The target was subunit A of an archaeal glutamine-hydrolyzing GMP synthase.

Target sequence: MKELDLPILGICLGHQVMALAYGGKVRTGSAGGYAAVEIEIIDEDDILKGLGHKTSVWASHADEVSALPPDFIRLARSRICEIEAMKHKTKPLYGVQWHPEVSHTEKGNELFINFFEVCRGFRKA

Starting nanobody, numbered sequentially along the chain: QVQLVESGGGLVQAEGSLRLSCLVSGDVDDLNDVGWYRQAPGKQREFVARIYMGRYIRYADSVRGRFTISKDNSKKTLYLQMGSLQPEDTAVYYCRLLDYDSYWGQGTQVTVSS

All structures and outcomes described here were computed from predicted models of the interface, and none was measured.

The first step, Y100I in the binder's CDR3, came out behind the starting design in the prediction. The tyrosine had rested against target L68 and R74, hydrogen bonding to R74 through both side chain and backbone. The variant could not be placed reliably, perhaps because isoleucine offers the arginine neither a ring nor a hydroxyl.

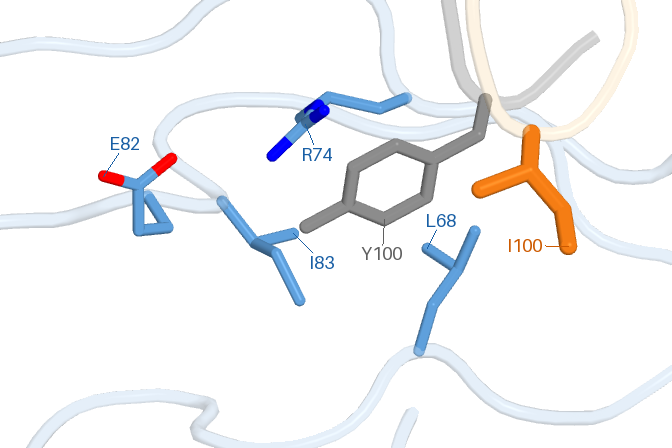
Y100I near target L68, R74, E82 and I83, with the old side chain in gray, the new one in orange and target residues in blue. The close-ups each come from a single predicted structure, whose polar contacts are dashed; only those that persist from model to model count as bonds in the text.

Pairing D33N in CDR1 with S102Y in CDR3 put the design far behind. Binder D33 had formed a salt bridge with target K87, despite lying near the target's acidic D43, while S102 only grazed target I42. No dependable binding mode emerged, and either the lost charge or the added bulk could have been responsible.

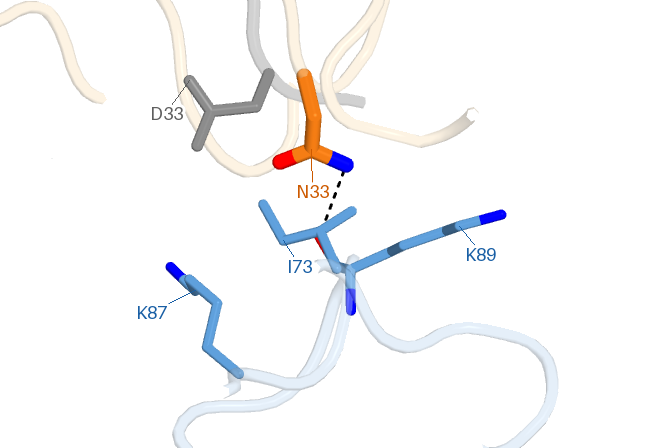
D33N beside target I73, K87 and K89.

M53W, in CDR2, came out ahead in the prediction, and this variant became the parent. Methionine had lain against target T90, K91, P92 and F122. Tryptophan kept the T90 to P92 loop and reached Y94 and V118 in place of F122, suggesting that its broad ring better filled this partly hydrophobic site. Elsewhere, binder Y37 gained a hydrogen bond to target D45 and binder Y52 settled against target D46, although binder D33 also came close to the like charge of D46.

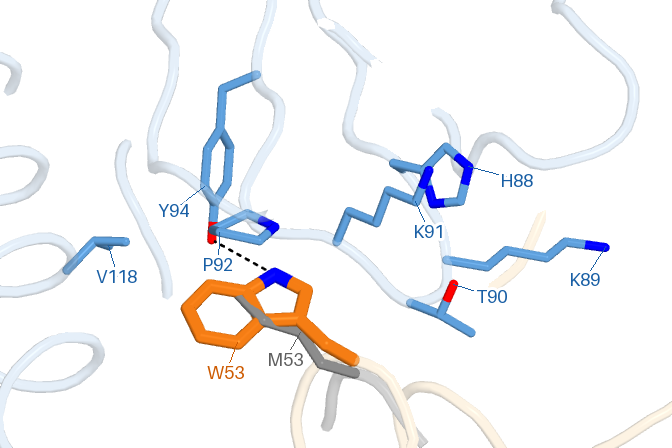
M53W among target H88, K89, T90, K91, P92, Y94 and V118.

The CDR3 mutations D101K and S102G together fell far behind the new parent. Binder D101 had made a salt bridge with target R74, and the variant had no convincing placement. Lysine would be expected to repel that arginine, but glycine may also have loosened the loop, and the effects were not separated.

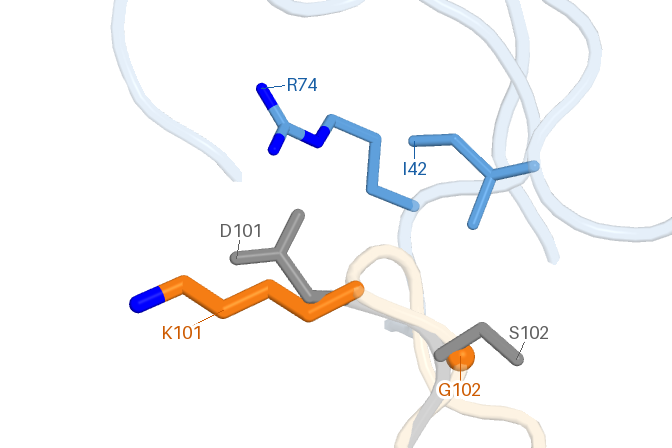
D101K and S102G laid onto the parent's pose, with target I42 and R74.

With N32Y in CDR1, the design moved ahead, and the mutation was carried forward alongside M53W. Asparagine had touched target K89, whereas tyrosine lay against both K89 and T90. The larger ring probably helped by covering more of the target loop already engaged by binder W53.

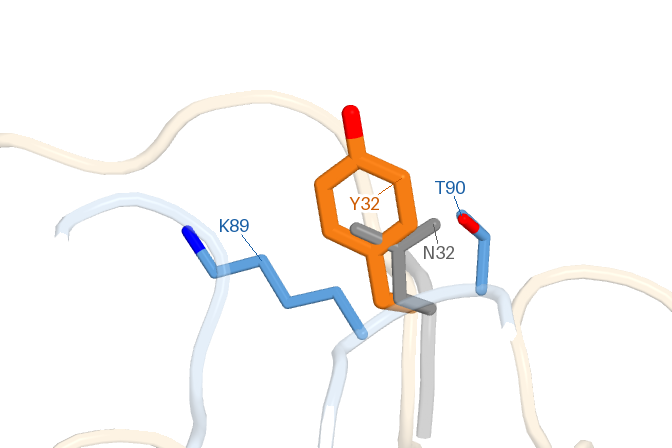
N32Y against target K89 and T90.

At the neighbouring position, D33W came out far behind. It removed the binder's salt bridge to target K87 and left the complex uncertain. Any relief of repulsion from target D43 and D46 was apparently outweighed by that loss, or by the difficulty of fitting an indole among charged residues.

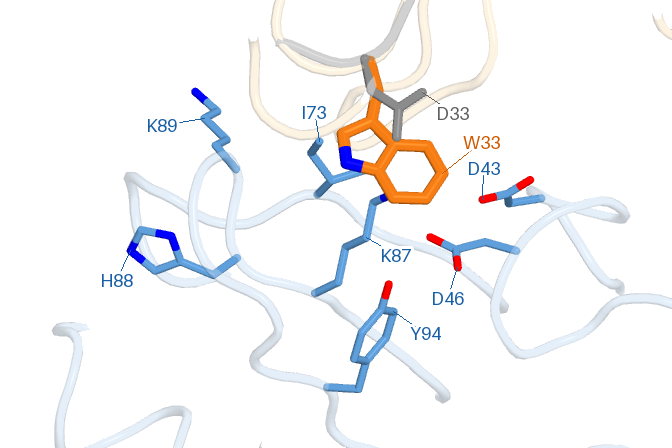
D33W laid onto the parent's pose, near target D43, D46, I73, K87 and K89.

Y56I, in CDR2, finished about level with the parent and was not retained. Tyrosine had contacted target F122 and A125, while isoleucine reached only A125, and the salt bridge from binder R58 to target D45 disappeared. Neither lost contact therefore seemed essential.

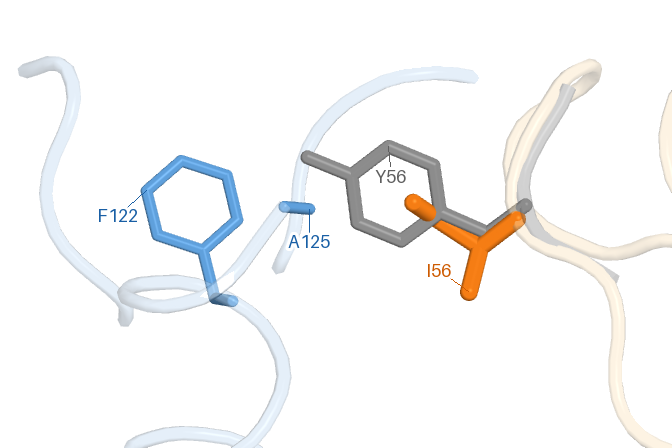
Y56I beside target F122 and A125.

The prediction placed Y32G far behind. Glycine removed the CDR1 ring that had covered target K89 and T90, and the binder's position became doubtful. This was consistent with a need for side-chain packing there, although greater backbone flexibility may have contributed.

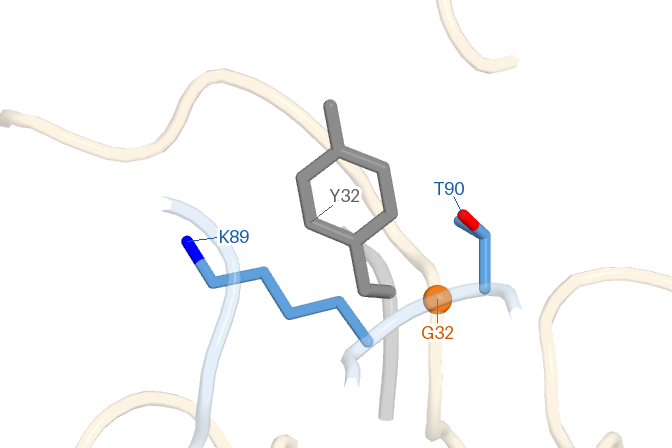
Y32G next to target K89 and T90.

Y100L, in CDR3, came out behind the parent. Leucine still leaned on target R74 and preserved the backbone hydrogen bond to it, but lost the side-chain hydrogen bond and the contact with target L68. Taken with Y100I, this suggested that an aliphatic side chain could not replace tyrosine's reach and polar tip.

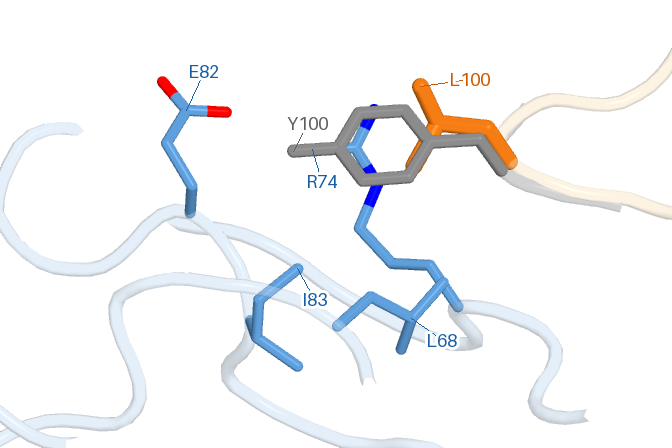
Y100L with target L68, R74, E82 and I83.

Combining Y56I with S102W left the design far behind. Binder I56 again touched only target A125, and the bridge from binder R58 to target D45 was again lost. W102 pressed against target I42, while binder R96 lost its hydrogen bond to the I42 backbone and binder Y52 gained one to the D45 backbone. Because Y56I alone had been neutral, the tryptophan was the likelier cause, possibly by disturbing R96.

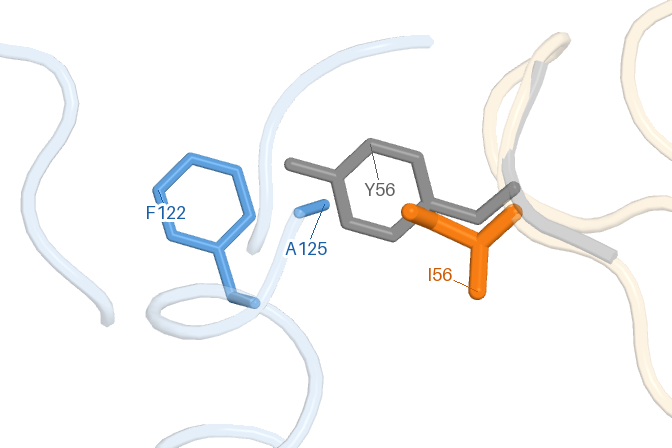
The Y56I mutation of this pair, near target F122 and A125.

Y56P also trailed the parent by a wide margin. The ring that had met target F122 and A125 was gone, and no reliable complex was predicted. Since isoleucine had been tolerated, the likely difficulty was proline's constraint on the CDR2 backbone.

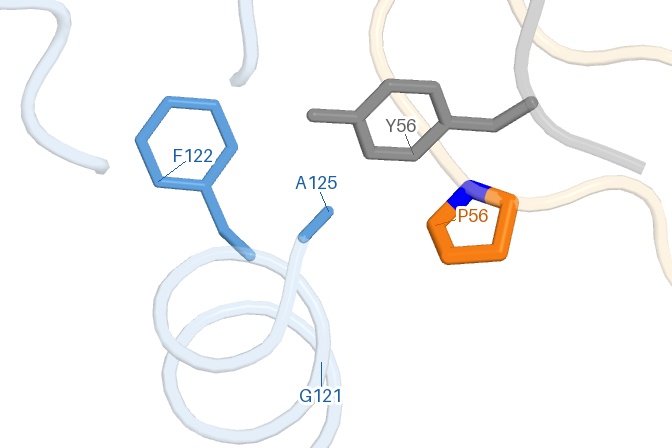
Y56P laid onto the parent's pose, beside target G121, F122 and A125.

D29F in CDR1, together with Y56I, came out ahead in the prediction, and both mutations passed into the parent. Position 29 had no consistent target contact before or after, and I56 kept no steady hold on target F122 or A125. Binder D33 now rested on target I73, away from the like charge of D43. Target D45 lost its salt bridges to binder R50 and R58, but gained packing from binder Y37 and a hydrogen bond to its backbone from binder Y52. Comparison with Y56I alone pointed to D29F, at least in this combination, although no direct contact explained its effect.

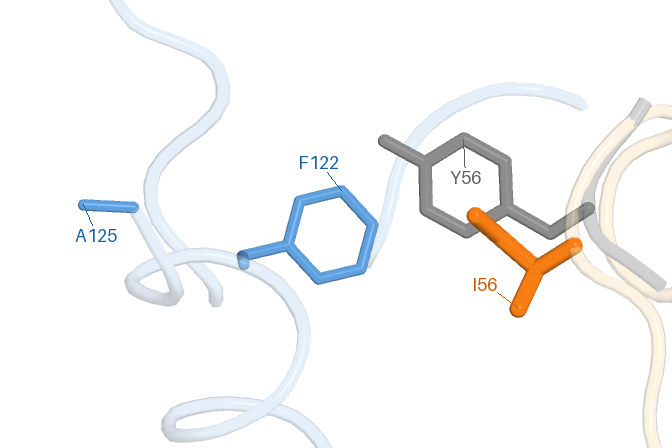
Y56I in the variant also carrying D29F, with target F122 and A125.

G54S, in CDR2, dropped far behind this parent. Glycine had only brushed target K89, and the variant could not be positioned with confidence, so contacts did not explain the result. The turn beside binder W53 may require a backbone shape that favors glycine.

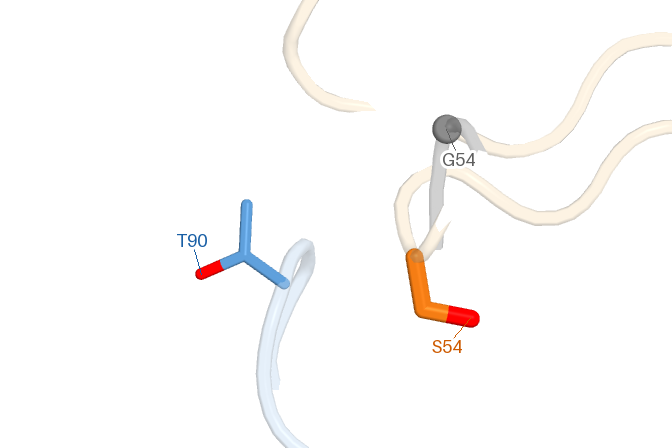
G54S laid onto the parent's pose, near target T90.

Made on its own, D33N came out far behind. The binder's aspartate had contacted target I73 and bridged to K87, and the asparagine variant found no trustworthy placement. As the two side chains are nearly the same size, the negative charge appeared to be what mattered, even with target D46 nearby. This reading also fitted both earlier steps at this position.

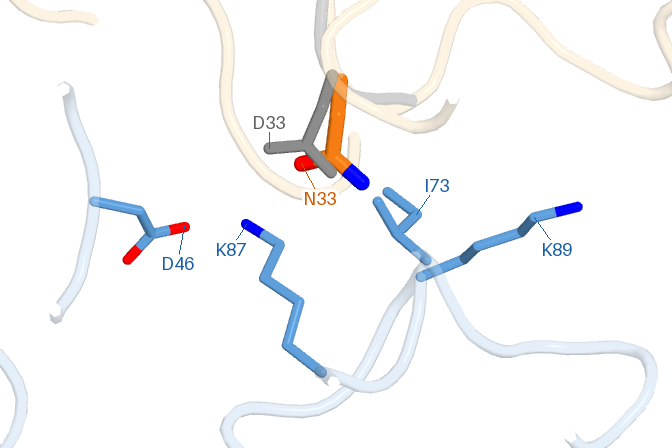
D33N laid onto the parent's pose, among target D46, I73, K87 and K89.

The CDR3 mutation R96K landed far behind in the prediction. In the parent, arginine had hydrogen bonded to the backbone of target I42 and formed salt bridges with E44 and D45. Lysine paired with target D43 instead, and new packing between binder L98 and target I73 did not compensate. Positive charge alone thus seemed insufficient, with this acidic loop favoring arginine's longer reach and branched hydrogen-bonding group.

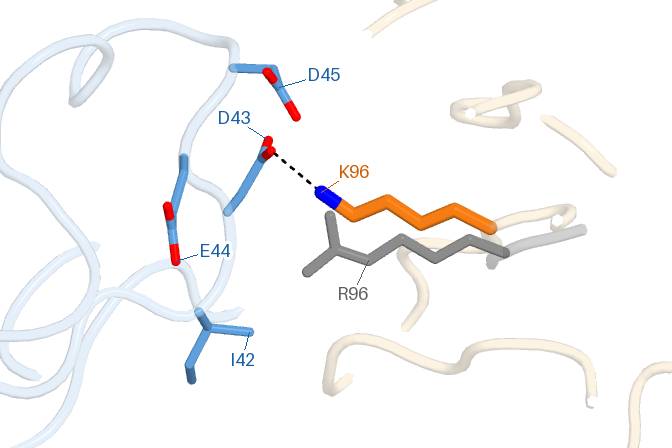
R96K beside target I42, D43, E44 and D45.

Y32E in CDR1 and R55N in CDR2 jointly came out far behind. Binder Y32 had covered target K89 and T90, and binder R55 had lain along target F122. The variant's binding mode was unresolved. Both replacements were smaller and may have given up packing, but neither could be blamed individually.

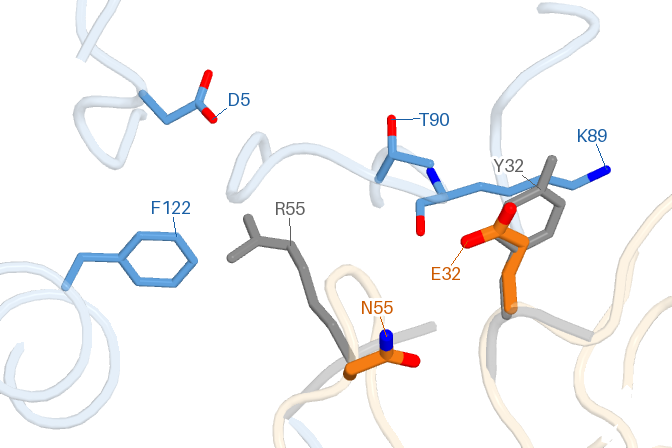
Y32E and R55N laid onto the parent's pose, with target D5, K89, T90 and F122.

The best design overall carried D29F, N32Y, M53W and Y56I, and came out far ahead of the starting nanobody, with a confidently predicted interface.

Final sequence: QVQLVESGGGLVQAEGSLRLSCLVSGDVFDLYDVGWYRQAPGKQREFVARIYWGRIIRYADSVRGRFTISKDNSKKTLYLQMGSLQPEDTAVYYCRLLDYDSYWGQGTQVTVSS

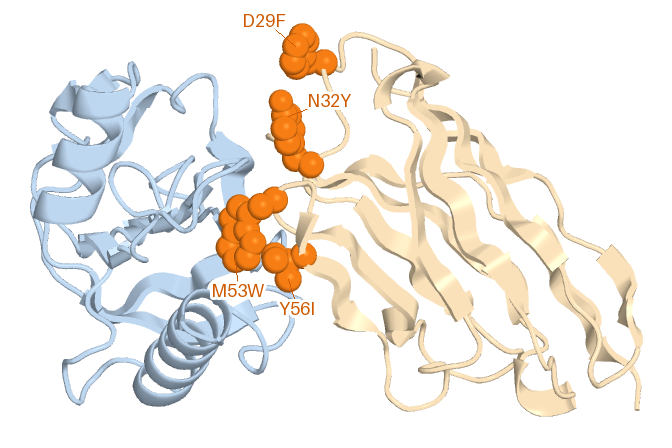
The whole final complex, with the target in pale blue, the binder in pale orange and the side chains that differ from the start as orange spheres.

Taken together, the predictions favored aromatic side chains against the target's K89 to P92 loop: tyrosine at binder position 32 and tryptophan at 53. In the final model, that tryptophan also reached target Y94, V118 and F122 and hydrogen bonded to the backbone of H88 and K91. They further favored specific polar partners in the binder, namely aspartate at 33 for target K87, arginine at 96 for the target's I42 to D45 loop, and tyrosine at 100, probably supported by aspartate at 101, for target R74. Phenylalanine at binder position 29 appeared to help indirectly, while position 56 tolerated isoleucine.

The predictions disfavored aliphatic replacements at binder position 100, glycine at 32, serine in place of G54, proline at 56 and, less certainly, bulky residues at 102. Even the conservative mutations D33N and R96K fell far behind, so the modelled interface was best served by keeping those charged residues intact and extending the aromatic packing nearby.